# Design review: a helical minibinder against a Bifidobacterium YbjN domain protein

Target, a YbjN domain-containing protein from Bifidobacterium (possibly a single domain of it): MMDIEDMTNANDGAAALRALVENSLDSEGLTYMDNPDEGTIVYDIDLSLAVGPVNVVIWVESGRIGVGAVSSFACDPTDRETMLALAEYVCRVNAGLDLGGFHLGFDDGDVWYWNVLLTGGGNPSRELIQQTVFTPCLMWKRYGDGFLKVATGTCTPEEAVAEAETPHADDDER

Starting design, an 82-residue minibinder: GESAEELIEKIIKLIEKIPKLIKSIIKVFEEMIEDADDDDDDPSGKKTRRVQIRIFIKKMYYLNQMLEILRELIEELIELLQ

Predicted starting complex, target first:
């Protein structure tokens, strides 16, 4: 049976995690919306993607930070051939990820990245908070335009993953 | 370097998708009109309208990106044939 002190301490823990997240965003100079009644912090970032800017929602609870990120891309869910190609792309991308994953909503064609940090009741290091808050940006930067390439048929799912994971430099040949 | 045949196949597939997406966009818009004429003052109706507007916007964005890619494929084909 949970007592009142445990509930009060849970709220204090969430406030501490929220402050750590806000410090991380402040250190990067990002403008964000703080919604403490909903337990969220929201920021948008322009990553110069064909799929548009990325909206990141950070859910902060005692012992837990969840991050979700979407772009402007969504497929027509009634286009079943394309939806299956996108599902293959998602599976292939996710198979190589250490943290979180992309998801495809078969009912609405929407795509999002999701990750969760479970803190165990302590305060994570600054580095771990930074990683948690900004990994969605890195994932969308790397894989985001691949969704459009697969959806339009300009790449197979395998080609799109290979392109996204190929290191890019000003290397015009080879 | 894609072959002309590969470019033509991609162009044809994309041209086939565009009318289907346009029909889907029109259907979303028709549903928005029907919901606006509803006498029901249900708060869930207002939430449905916001969701429909977001779906409409994402479909329009997708259509715009399809058209840009189509133009690029056609330009590449033209250069290849010259």

The site centered on the target's S71–D79 loop, which carries the acidic D76 and D79. Around it lay the L49–G52 loop, V70, the acidic D108 and D110, and the helical residues T82, L148, A151 and T152, followed by G153 and T154. The binder initially presented K10, L14, K17 and S24 from helix 1, and K58, Y61, Y62, Q65 and I69 from helix 2.

All structures and binding outcomes here were computed, not measured. A script chose the edits, and each variant was built on and compared with the best design so far, called the incumbent.

## Variant 1: K10R, K20E, I69M

On binder helix 1, K10 hydrogen-bonded to the backbone of target T154, and K20 grazed target D76. On helix 2, I69 rested against target L148 and T152. These edits were predicted to weaken binding, and the variant had no reliable pose. Glutamate at position 20 may have been repelled by the acidic loop, though the three effects could not be separated.

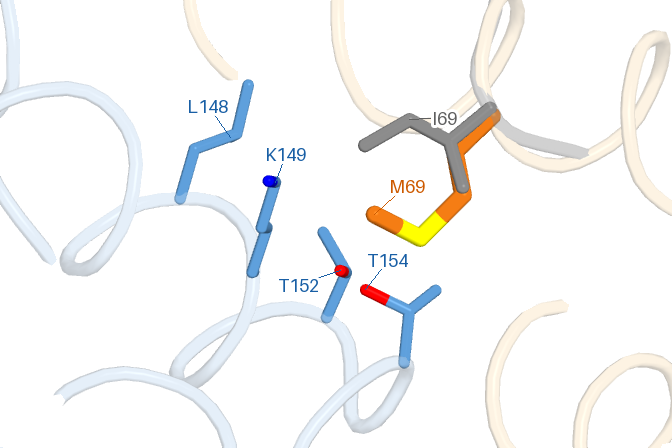
I69M near target L148 and T152, overlaid on the earlier pose, with the old side chain gray, the new one orange and target residues blue. Throughout, dashed lines are the polar contacts of just the one model drawn; the text goes by what most predictions agree on, which may be fewer bonds.

## Variant 2: K17R, L21H, Y61T

Binder K17 formed a salt bridge with target D79 and a hydrogen bond with T82, while L21 only brushed D76. Binder Y61 lay against target V51, G52 and S72 and hydrogen-bonded to the A50 and G52 backbone. The model said these edits greatly weakened the interface. No dependable pose emerged, so the cause remained open.

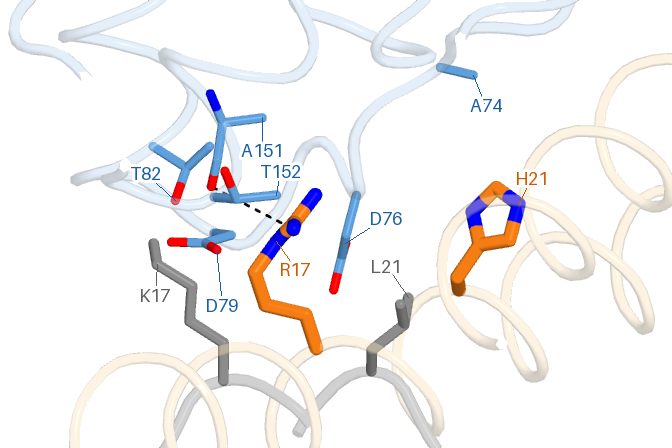
K17R and L21H near target D76, D79 and T82.

## Variant 3: L21K

This edit put a positive charge on binder helix 1, where L21 made glancing contact with target D76. The model expected binding to fall sharply, and it could not place the binder with confidence. So faint a contact did not explain the loss. Leucine may instead have supported the binder's own helix packing, a job poorly suited to a charged side chain.

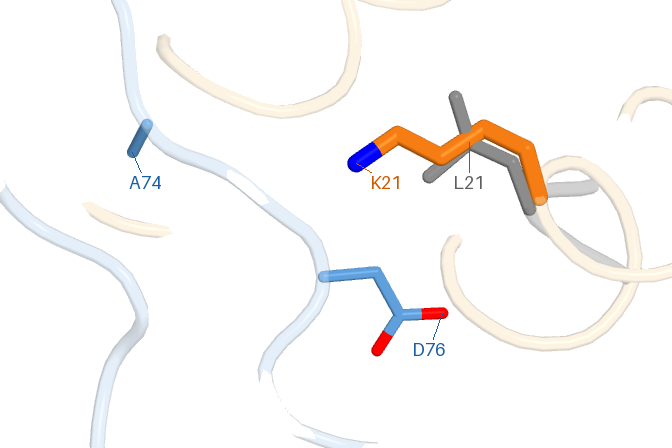
L21K beside target A74 and D76, overlaid on the earlier pose.

## Variant 4: K20R

Binder K20, also on helix 1, barely reached target D76. Put simply, K20R was predicted to make the binder stick more tightly, and this variant became the incumbent.

R20 hydrogen-bonded to the side chain and backbone of target T78, packed against D79 and formed a salt bridge with it. Binder K59 also settled against target A74, although K10, K58 and Y61 lost hydrogen bonds to the backbone of target T154, S71 and G52, respectively. Arginine keeps lysine's charge, but its broad guanidinium group can engage several acceptors at once, which probably suited this polar, acidic loop.

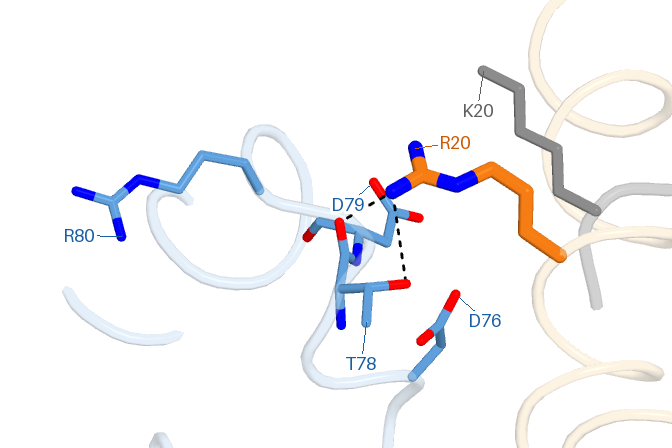
K20R beside target D76, T78 and D79.

## Variant 5: K47F

K47, on binder helix 2, had no lasting contact with the target. With phenylalanine in its place, predicted affinity held about level, and the edit was not kept. F47 likewise stayed clear of the target, while binder Q65 gained a hydrogen bond to the backbone of target A50. The ring apparently had nothing on the target to pack against.

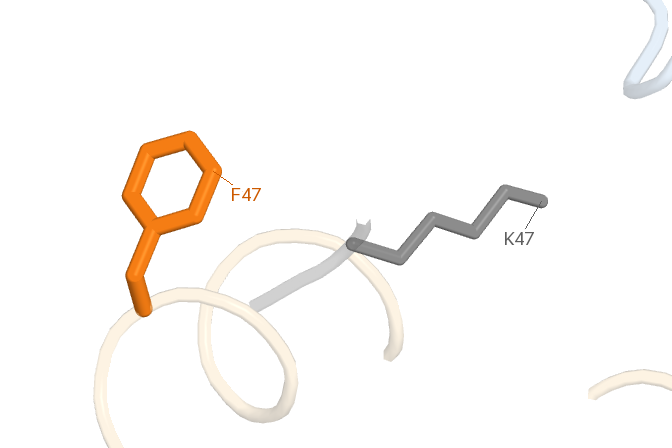
K47F, with the old binder overlaid on the new pose and no target residue close enough to draw.

## Variant 6: L14A, K58Q, K59N

Binder L14 touched target T152. K58 lay along target V70 and S72–A74 and paired with D110, while K59 touched A74 and hydrogen-bonded to the D108 backbone. Together the edits weakened modelled binding severely, leaving no trustworthy pose. Shrinking a hydrophobic contact while removing two positive charges near aspartates was a plausible cause, but no edit could be singled out.

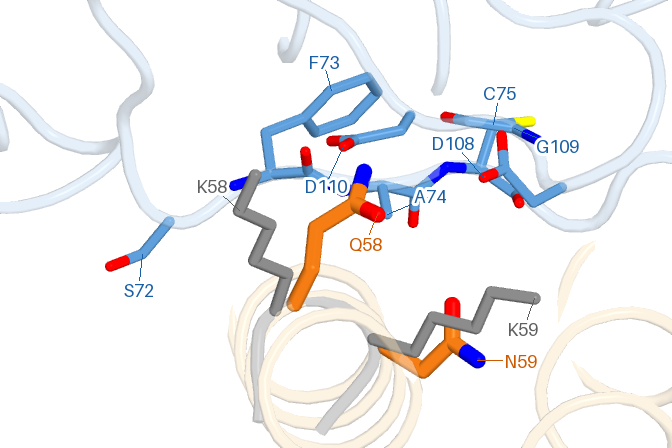
K58Q and K59N near target S72–A74, D108 and D110, overlaid on the earlier pose.

## Variant 7: S24I

The small, polar S24 of binder helix 1 sat against target D76. According to the model, S24I weakened the interface.

I24 packed against target T78 instead. Binder K58 lost its packing on target V70 and F73, and K59 lost A74, although they gained hydrogen bonds to the S71 and C75 backbone, respectively. A bulky, nonpolar side chain was probably a poor neighbor for the aspartate and may have nudged the binder along the loop.

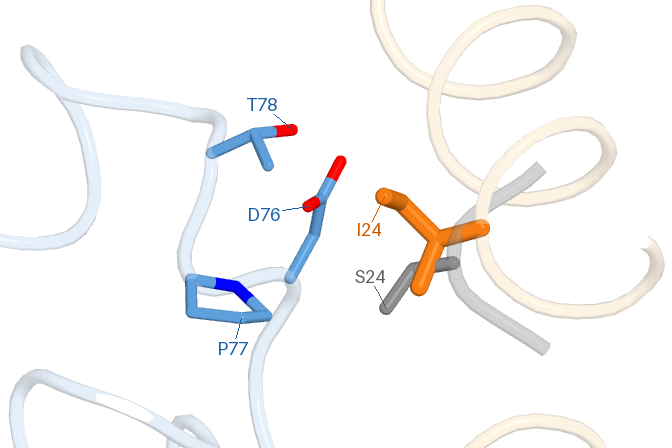
S24I beside target D76, P77 and T78.

## Variant 8: Y61S, Y62F, Q65L

Binder Y61 lay on target V51, G52 and S72 and hydrogen-bonded to the A50 backbone. Y62 nestled among target F73, C75, L148 and A151, hydrogen-bonding to the A151 backbone, and Q65 touched L148. For these helix 2 edits, the model expected a steep drop in binding, and no convincing pose was found. Losing the ring at 61 along with the polar groups at 62 and 65 may have removed too much packing and hydrogen bonding at once.

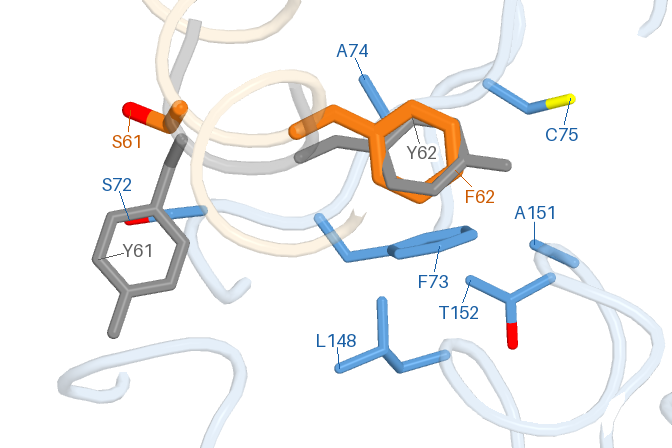
Y62F and Y61S near target S72, F73, C75, L148 and A151.

## Variant 9: V28T, E30Q, K59R

V28 and E30, on binder helix 1, made no persistent target contact. K59, on helix 2, touched target A74 and hydrogen-bonded to the D108 backbone. In short, the edited binder was predicted to stick much more tightly. It became the incumbent, carrying these edits along with K20R.

R59 hydrogen-bonded to the backbone of both target C75 and D108 and packed against P77. Binder K10 and K58 recovered their hydrogen bonds to the backbone of target T154 and S71, and S24 gained one to D76, although K58 left V70. T28 and Q30 remained out of contact. Arginine bridging two loops was the likeliest explanation, but K59R was not tested alone, and E30Q also removed a negative charge that might have disfavored this acidic target.

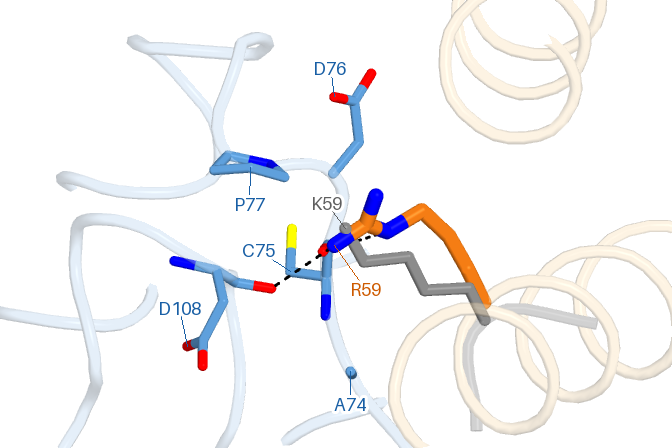
K59R among target C75, P77 and D108.

## Variant 10: K58G, Y61N, Q65H

Binder K58 packed along target S72–A74, hydrogen-bonded to the S71 backbone and formed a salt bridge with D110. Y61 covered target A50–G52 and S72, with hydrogen bonds to the A50 and G52 backbone. Q65 bonded to the A50 backbone and touched L148. When these edits went in, computed affinity stayed about the same, and the incumbent remained.

G58 made a backbone-to-backbone hydrogen bond with target A74. N61 hydrogen-bonded to the A50 and S72 backbone, and H65 preserved glutamine's contacts while also packing on A50. Binder R54 gained packing on target V70, and R59 on A74 and C75. Helix 1, however, lost the K17 salt bridge and the K10 and S24 hydrogen bonds. The new contacts seemed to offset the losses, so neither K58 nor the Y61 ring was indispensable in this combination.

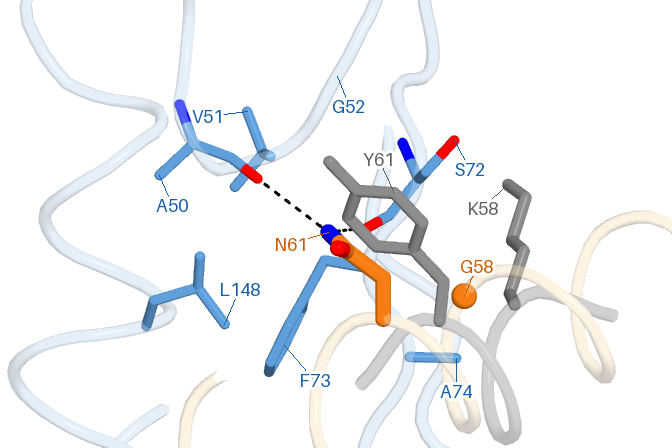
Y61N and K58G beside target A50–G52 and S72–A74.

## Variant 11: L21K, Y62R, Q65E

Binder L21 skimmed target D76, Y62 occupied the patch formed by F73, C75, L148 and A151, and Q65 touched A50 and L148. These edits were predicted to weaken binding drastically, and no pose was credible. L21K had already been costly alone, so it may have sufficed. Placing charges against a largely nonpolar patch could have added to the damage.

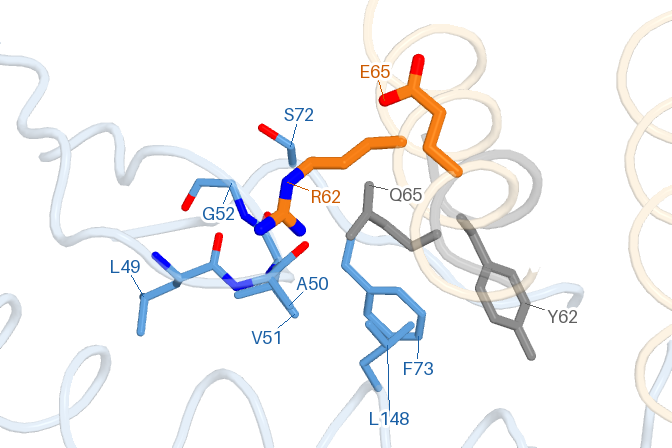
Y62R and Q65E near target A50, F73 and L148, overlaid on the earlier pose.

## Variant 12: K17P, L21R, S24D

Binder K17 paired with target D79 and hydrogen-bonded to T82 and the A151 backbone. L21 lay at the edge of target D76, to which S24 hydrogen-bonded. The model indicated a much weaker interface and gave no firm placement. Each edit had a possible liability: proline disrupts helices, arginine put another charge at position 21, and aspartate would face the like-charged D76.

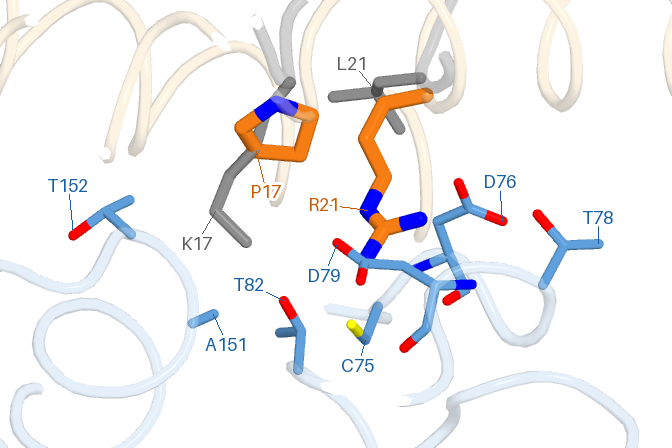
L21R and K17P near target D76, D79 and T82, overlaid on the earlier pose.

## Variant 13: R20K, R59E, Y61F

Binder R20 engaged target T78 and D79, R59 linked the C75 and D108 backbone, and Y61 hydrogen-bonded to the A50 and G52 backbone. For this set, the model expected binding to fall.

K20 again only grazed target D76, and E59 brought a negative charge close to that same aspartate. F61 kept packing on V51 and S72 but had no hydroxyl for hydrogen bonding, and binder I55 lost touch with target D110. The reversal at 20 agreed with variant 4, and charge repulsion at 59 probably contributed.

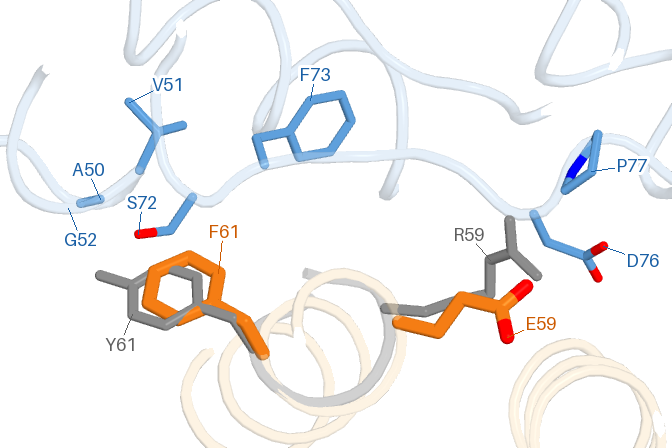
Y61F and R59E near target A50–G52, S72, D76 and P77.

## Variant 14: L21V, R59M, I69E

Binder L21 lightly touched target D76, R59 contacted C75, P77 and D108, and I69 packed against L148 and T152. Put plainly, the edits were predicted to loosen the binder's hold considerably.

V21 had no stable target contact, M59 merely leaned on D76, and E69 traded hydrophobic packing for a hydrogen bond to T154. Binder R20 also lost its packing on target D79, and Y62 its hydrogen bond to A151. Methionine's inability to replace arginine's hydrogen bonds and glutamate's poor match to L148 may both have mattered.

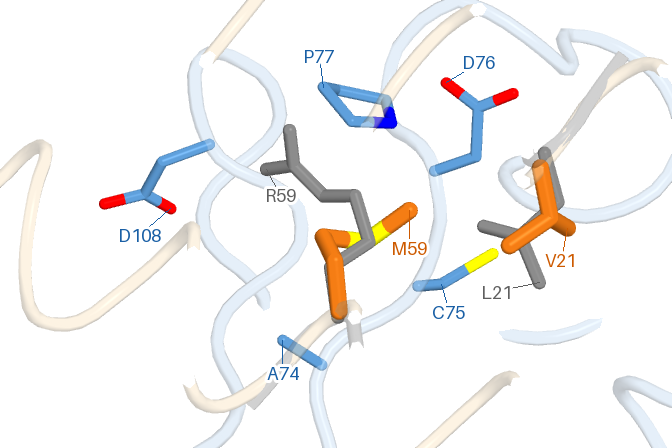
R59M and L21V near target C75, D76, P77 and D108.

## Variant 15: L14Q, K17R, Q65L

Binder L14 rested on target T152, K17 engaged D79, T82 and A151, and Q65 touched L148 and hydrogen-bonded to the A50 backbone. With these edits in place, predicted affinity fell steeply, and the pose was unresolved. K17R and Q65L had each appeared in an earlier large loss, but never alone, so their individual costs remained unknown.

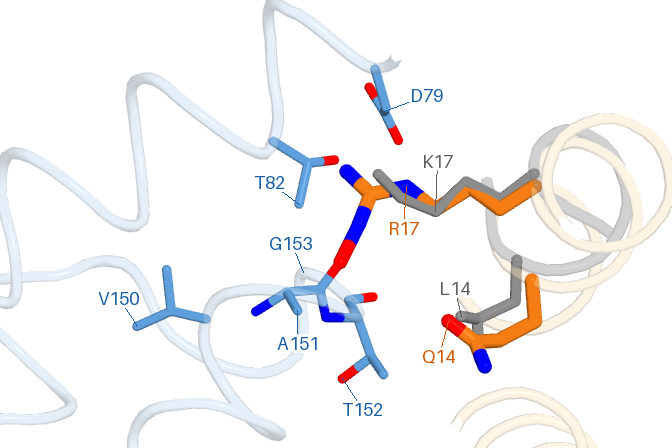
K17R and L14Q near target D79, T82, A151 and T152.

## The final design

The best design overall was variant 9: GESAEELIEKIIKLIEKIPRLIKSIIKTFQEMIEDADDDDDDPSGKKTRRVQIRIFIKRMYYLNQMLEILRELIEELIELLQ

It differed from the start by K20R, V28T, E30Q and K59R. Its predicted binding was far stronger, and its interface was modelled with confidence.

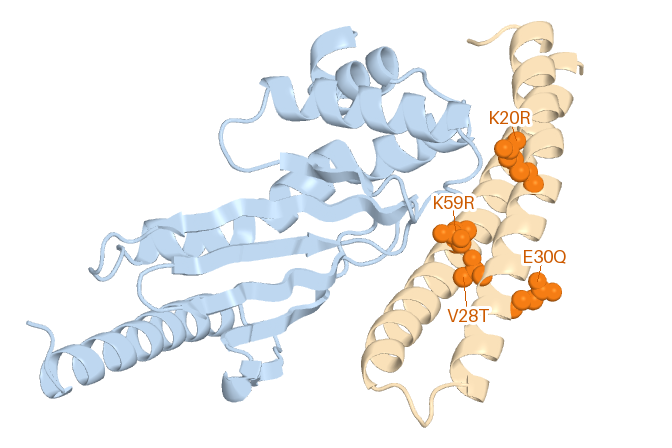
The final complex, with the target pale blue, the binder pale orange and side chains that differ from the start as orange spheres.

## What this target wants from a binder

The predictions favored arginine on both sides of the target's acidic loop: binder R20 at T78 and D79, and R59 between the C75 and D108 backbone. Only R20's benefit was isolated. They also favored a small, polar residue at binder position 24 beside target D76, and leucine at 21 despite its slight contact.

The best design retained binder Y62 in the F73, C75, L148 and A151 patch, hydrophobic L14 and I69 around target T152, K17 at D79 and K10 at T154. These positions were edited only in combinations, so the case for each was weaker. Binder positions 58, 61 and 65 had more latitude, accepting a joint replacement that still hydrogen-bonded to the target's loop backbone.

The predictions most clearly disfavored lysine at binder position 21 and isoleucine at 24. With less certainty, they argued against acidic residues facing the target's aspartates, charges against the nonpolar patch around L148, and proline at binder position 17.